The target is glutathione peroxidase from Sporadotrichida.

Target sequence: MATSFDSLFEIGAVDIDGQVINKLGDLLYGKKCILVTNTASLSPHANMNFRSLQELYEKYESKGLEILAFPCNQFHKQEPLNDNEIKVNAQEKYDVTFPMFSKAKVNGVEESEVFKFLKSKSSWLVEHIHNKDNDQAHFKIKDIPGNFTKFLVDRNGRVTDCLIGEGEDPIKLEQRIRKLLDISGMV

Starting minibinder: MDIEKLLKEIVKDVETEKELAEAFDNLYKFIYLRAKAKGEEDSEEIIELMKKIHDIFEEFKEERRKQ

The structures and binding effects described here, however plausible, are computed rather than measured.

With E22R, F24I and Y28T in the binder's second helix and R65Y in its third, the first round is predicted to underperform the starting design. Two aromatic side chains give way to smaller ones, but neither design docks convincingly, so no contact explains the drop. The start remains the parent sequence.

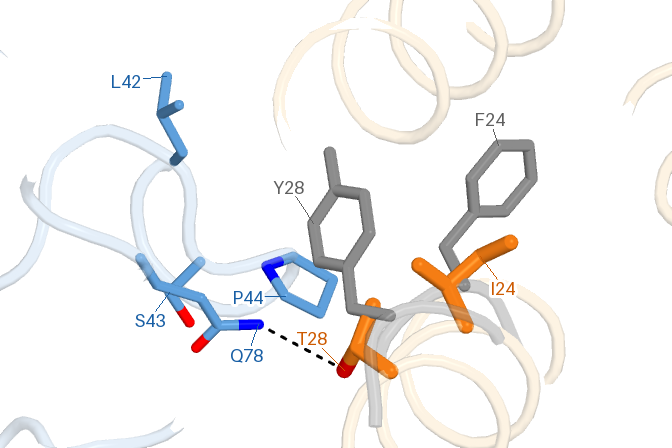
Y28T and F24I near target Leu42, Pro44 and Gln78, with old side chains gray, new ones orange and target residues blue. The close-ups each come from a single predicted structure, whose polar contacts are dashed; some don't hold up in repeat predictions, and the text doesn't count them.

When K18Q and A21L in the second helix are applied with E58L in the third, predicted binding weakens. The swaps remove two charges and add hydrophobic surface without giving the binder a definite place on the target.

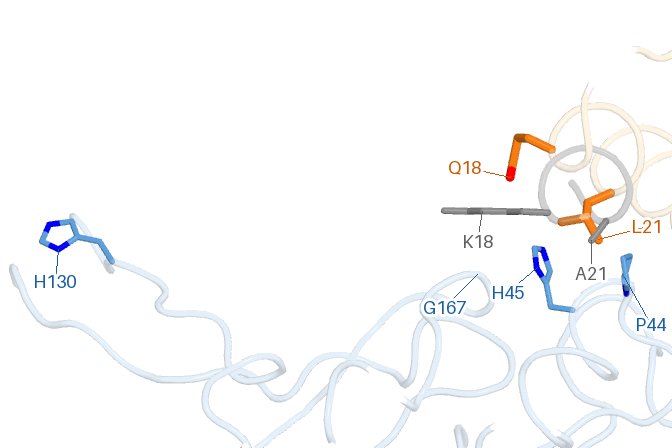
A21L and K18Q near target Pro44, His45, His130 and Gly167.

Where K18Q is made alone, computed affinity slips again. Trading this lysine for a neutral amide is thus unfavorable by itself, though the placement is too uncertain to say why.

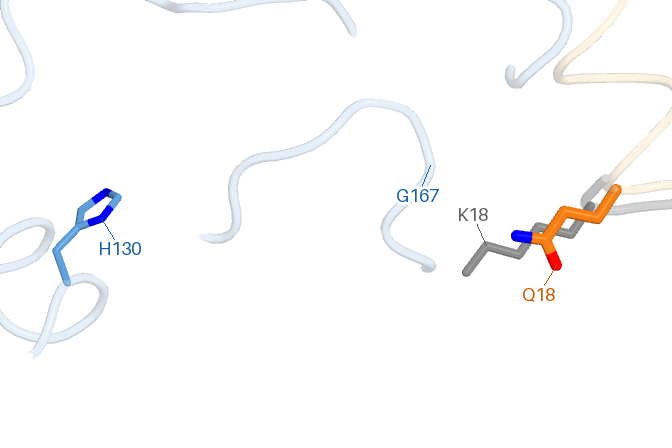
K18Q near target His130 and Gly167.

The next round combines K29P in the second helix, D42N in the following loop and K51G in the third helix, and the predicted hold is looser. Proline and glycine both tend to destabilize helices, a possible cause, but there is no reliable interface to inspect.

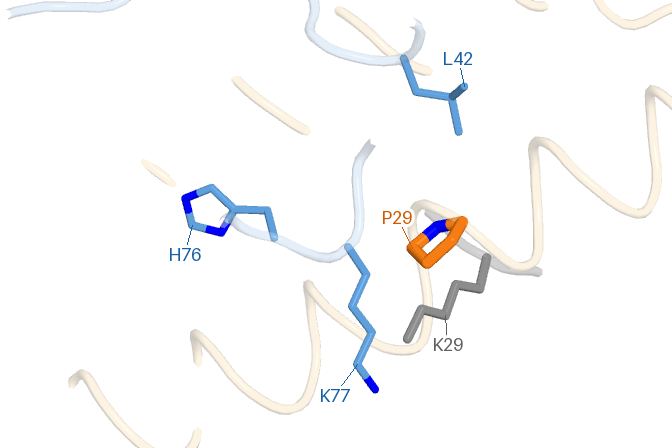
K29P near target Leu42, His76 and Lys77, with the binders superimposed.

A21P, Y28D, E41Q and K51R together seem to diminish modelled affinity. The binder still has no settled position. A proline and an aspartate may weaken its second helix, though their effects cannot be separated from the milder loop and third-helix swaps.

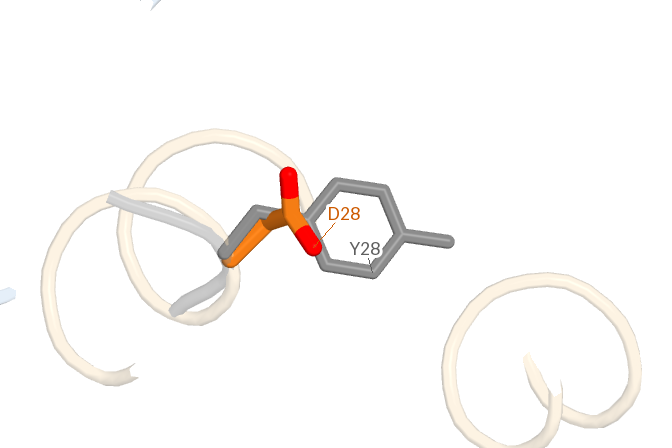
Y28D with the binders superimposed and no target residue near enough to draw.

D25H alone is predicted to be unfavorable for binding. It replaces an acid on the second helix with a largely neutral ring, but neither version docks reliably, leaving the loss unexplained.

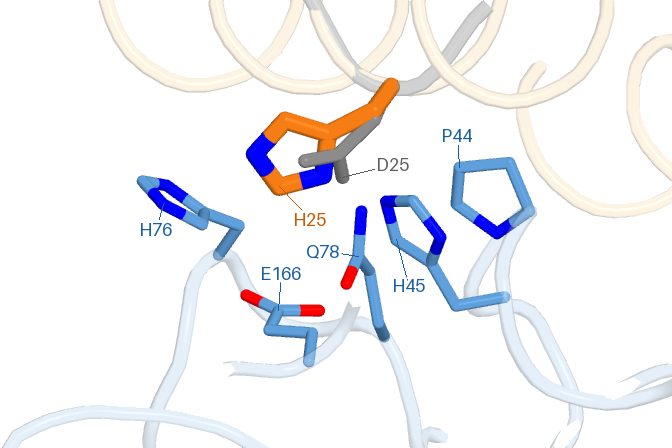
D25H near target Pro44, His45, His76, Gln78 and Glu166.

With E22D in the second helix and I46Y and M50V in the third, the binder is predicted to outbind the parent sequence by a wide margin. A well-defined complex appears for the first time. Binder Tyr46 hydrogen-bonds to the backbone of target His76 and lies against target Lys77, pairing a polar bond with packing as an isoleucine side chain cannot. Binder Asp22 only grazes target His45, and Val50 sits at the fringe of target Leu42, His76, Lys77 and Gln78. The tyrosine has the clearest contacts, but no swap is isolated, and all three enter the parent sequence.

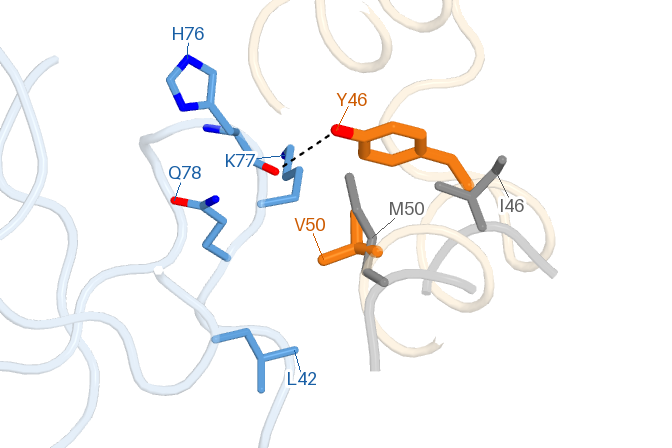
M50V and I46Y near target Leu42, His76, Lys77 and Gln78.

When D25H is applied to this new parent sequence, predicted binding strengthens. Binder Asp25 sits close to the like charge of target Glu166, whereas histidine rests against both Glu166 and His45 of the target. Binder Asp22 also gains a hydrogen bond to that His45. The same swap hurt the starting design, so relieving the repulsion probably pays only once the binder is seated here. D25H is kept.

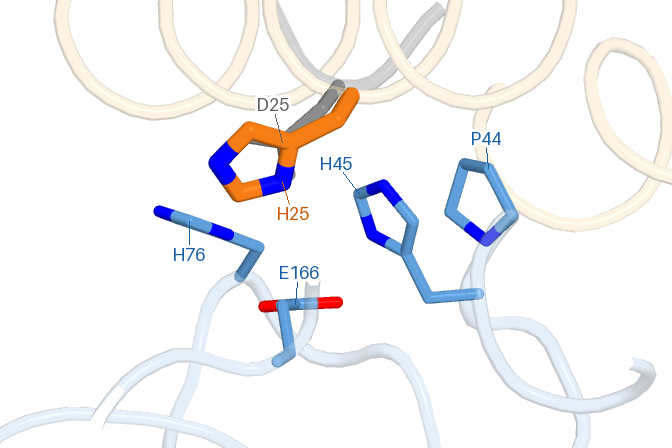
D25H near target Pro44, His45, His76 and Glu166.

Where F24Y, H25Y and Y32A are made in the second helix with E41D in the loop, computed affinity falls sharply. The edited positions keep their target partners: 24 meets Pro44, 25 meets His45 and Glu166, 32 meets His76, and 41 skims Lys77. Binder Ile47, however, loses its packing against target Lys77. These contacts hardly explain so large a fall, though alanine offers much less surface than tyrosine.

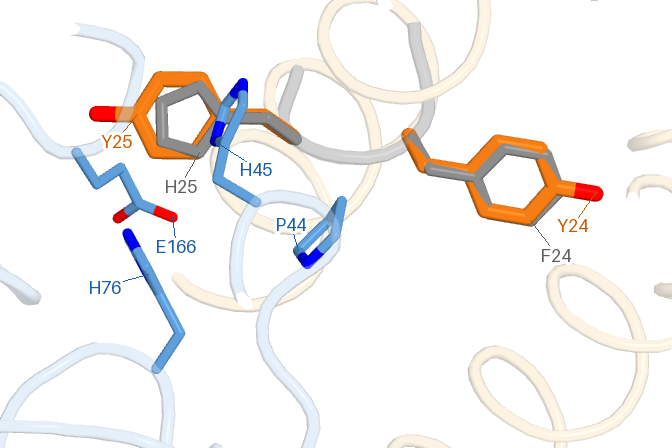
H25Y and F24Y near target Pro44, His45, His76 and Glu166.

The next change is Y28F in the second helix with I47T, K51F and F57H in the third, and the predicted hold is tighter. Binder Lys51 reaches only target Pro80, while Phe51 covers target Leu42, Pro80 and Leu81, a nonpolar patch that suits a ring better than a charged chain. Binder Val50 now settles against that Leu42 too. Binder Phe28 retains target Pro44 and Gln78, and His57 retains Pro44, while Thr47 gives up target Lys77 for a glancing contact with Pro80. Fuller hydrophobic coverage is a plausible reason for the gain, but the credit is shared, and all four swaps carry forward.

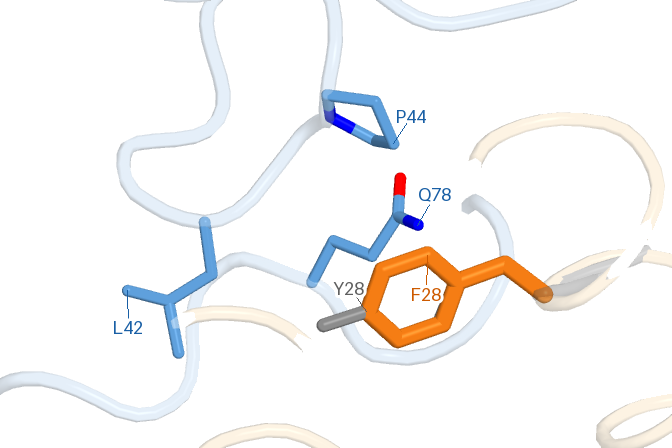
Y28F near target Leu42, Pro44 and Gln78.

A21S, F28L, Y32I and D42S seem to diminish modelled affinity severely, and the binder no longer docks in a definite way. In the parent sequence, Ala21 and Phe28 lean on target Pro44, Tyr32 lies against target His76 and Lys77, and loop residue Asp42 forms a salt bridge with that lysine. Removing two rings and the acid probably undermines both target patches at once.

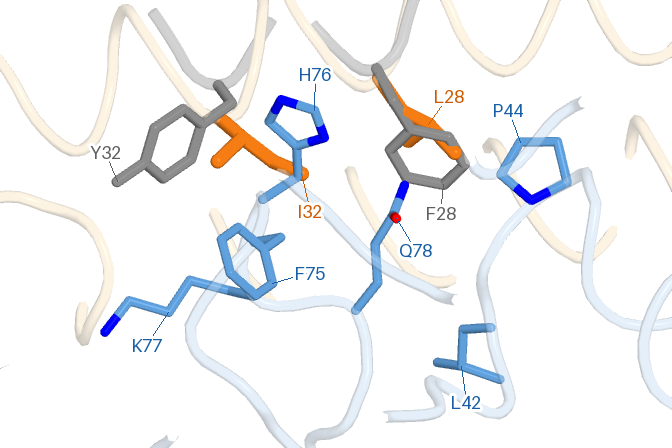
F28L and Y32I superimposed on the parent complex near target Pro44, His76, Lys77 and Gln78.

The set F24Y, D42E, Y46N and E58K is predicted to be strongly unfavorable for binding, and it too leaves the placement uncertain. Asparagine is probably too short to reproduce binder Tyr46's hold on target His76 and Lys77. E58K puts a positive charge where the binder had a salt bridge to target Lys93, and D42E lengthens the acid paired with target Lys77. Any of these, or the added hydroxyl beside target Pro44, could contribute.

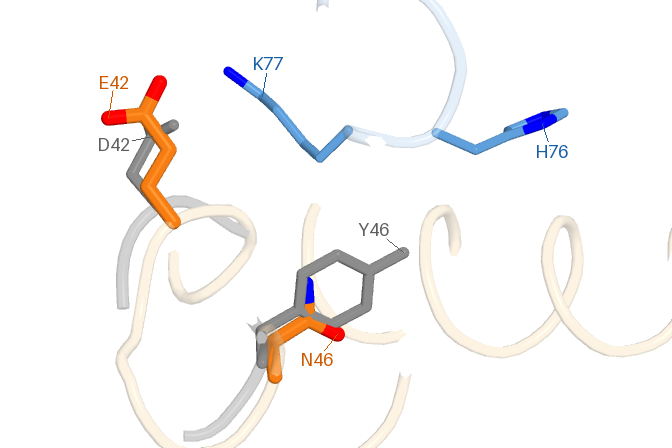
Y46N and D42E superimposed on the parent complex near target His76 and Lys77.

With F24Y, Y32L, F51M and E58M in place, the binder is expected to fall far short of the parent sequence. Binder Tyr24 still meets target Pro44, but Leu32 loses target Lys77, Met51 loses target Leu81, and Met58 cannot form the salt bridge to target Lys93. Binder Tyr46 also loses its hydrogen bond to the target backbone. New packing by binder Lys29, Thr47 and Val50, against target His76, Pro80 and Gln78 respectively, apparently does not compensate.

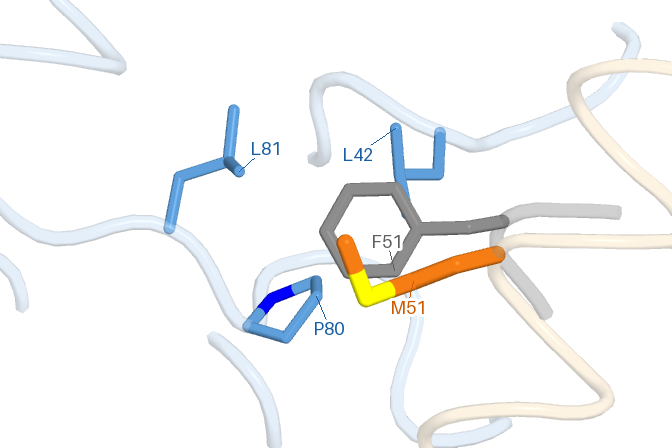
F51M near target Leu42, Pro80 and Leu81.

When A21V, F28Y, K29N and E58L are applied, predicted binding weakens. Binder Val21 extends its reach from target Pro44 to His45, Asn29 gains a hydrogen bond to target His76, and Tyr28 keeps the phenylalanine's partners. Against that, Leu58 merely brushes target Lys93, and binder Asp22 loses its hydrogen bond to target His45. The lost salt bridge and hydrogen bond may outweigh the additions.

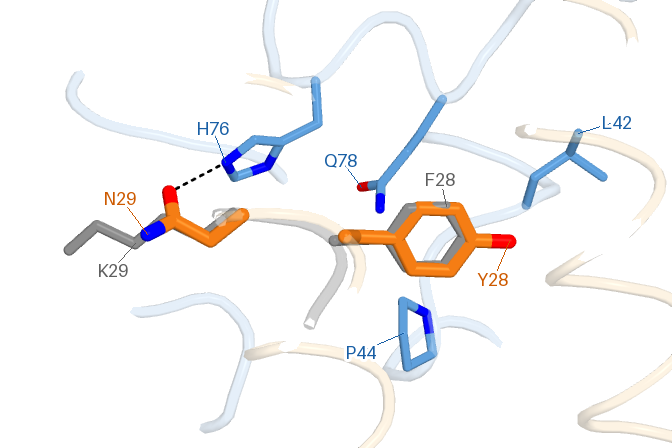
F28Y and K29N near target Leu42, Pro44, His76 and Gln78.

Where F51P is made alone, computed affinity drops steeply and no dependable complex remains. Proline removes the ring covering target Leu42, Pro80 and Leu81, and it probably distorts the binder's third helix because it cannot donate a backbone hydrogen bond. This round cannot tell those two costs apart.

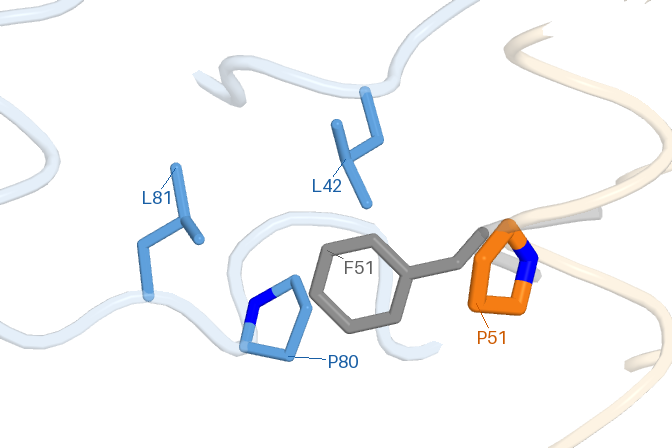
F51P superimposed on the parent complex near target Leu42, Pro80 and Leu81.

The swap K29A leaves the predicted hold neither tighter nor looser. Lysine and alanine alike only skim target His76 from the second helix, which suggests that the long charged chain adds little here. The parent sequence keeps Lys29.

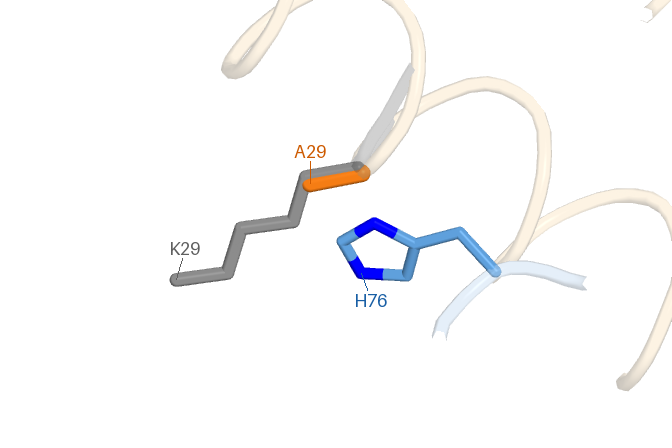
K29A near target His76.

K61L seems to leave modelled affinity intact. Lys61, on the binder's third helix, has only marginal contact with target Asn47, and leucine finds no lasting partner. Binder Val50 gains packing against target Gln78, and binder His54 a hydrogen bond to target Lys93, without a clear net benefit. The swap is not adopted.

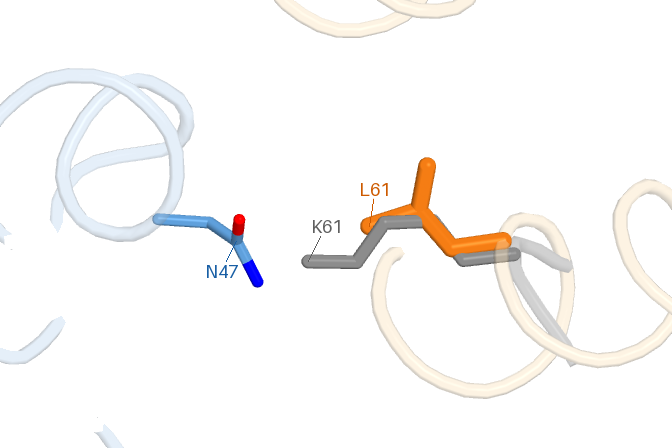
K61L near target Asn47.

The best design overall comes from the tenth round and carries E22D, D25H, Y28F, I46Y, I47T, M50V, K51F and F57H. It is predicted to bind far better than the start, through a well-defined interface.

Final sequence: MDIEKLLKEIVKDVETEKELADAFHNLFKFIYLRAKAKGEEDSEEYTELVFKIHDIHEEFKEERRKQ

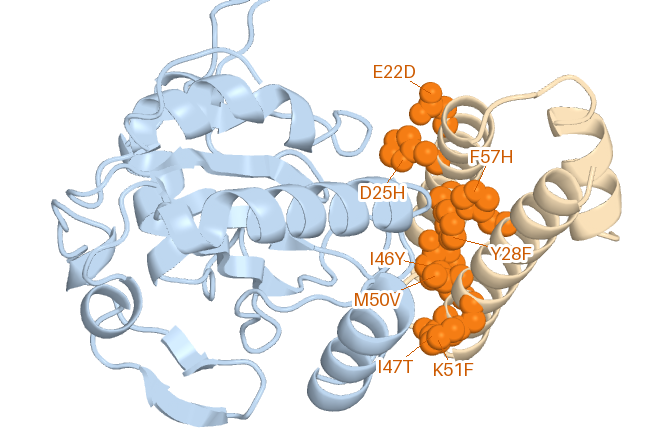
The whole final complex, with the target pale blue, the binder pale orange and side chains that differ from the start as orange spheres.

The predictions favor a binder that covers the target's loops with rings and small nonpolar side chains from two helices. Binder Ala21, Phe24, Phe28 and His57 gather around target Pro44. Binder Phe51 spans target Leu42, Pro80 and Leu81, with Val50 and His54 adding cover on Leu42. Along target His76 and Lys77, the favored binder residues are Tyr32 and Tyr46, the latter also bonding to the backbone.

Around this packing, the predictions favor complementary polar groups: acids at binder positions 42 and 58 for target Lys77 and Lys93, and histidine rather than aspartate at 25, beside target Glu166, once the binder is seated. Binder Glu17 and Asp22 supply hydrogen bonds to target Asn47 and His45, while positions 29 and 61 tolerate alanine and leucine respectively.

The changes to avoid are prolines within the helices, smaller replacements for the binder's rings at 28, 32, 46 and 51, loss of the salt-bridging acids, and tyrosine at 24. Of these, only F51P is tested alone, so the other cautions rest on combined swaps that are predicted to bind less well.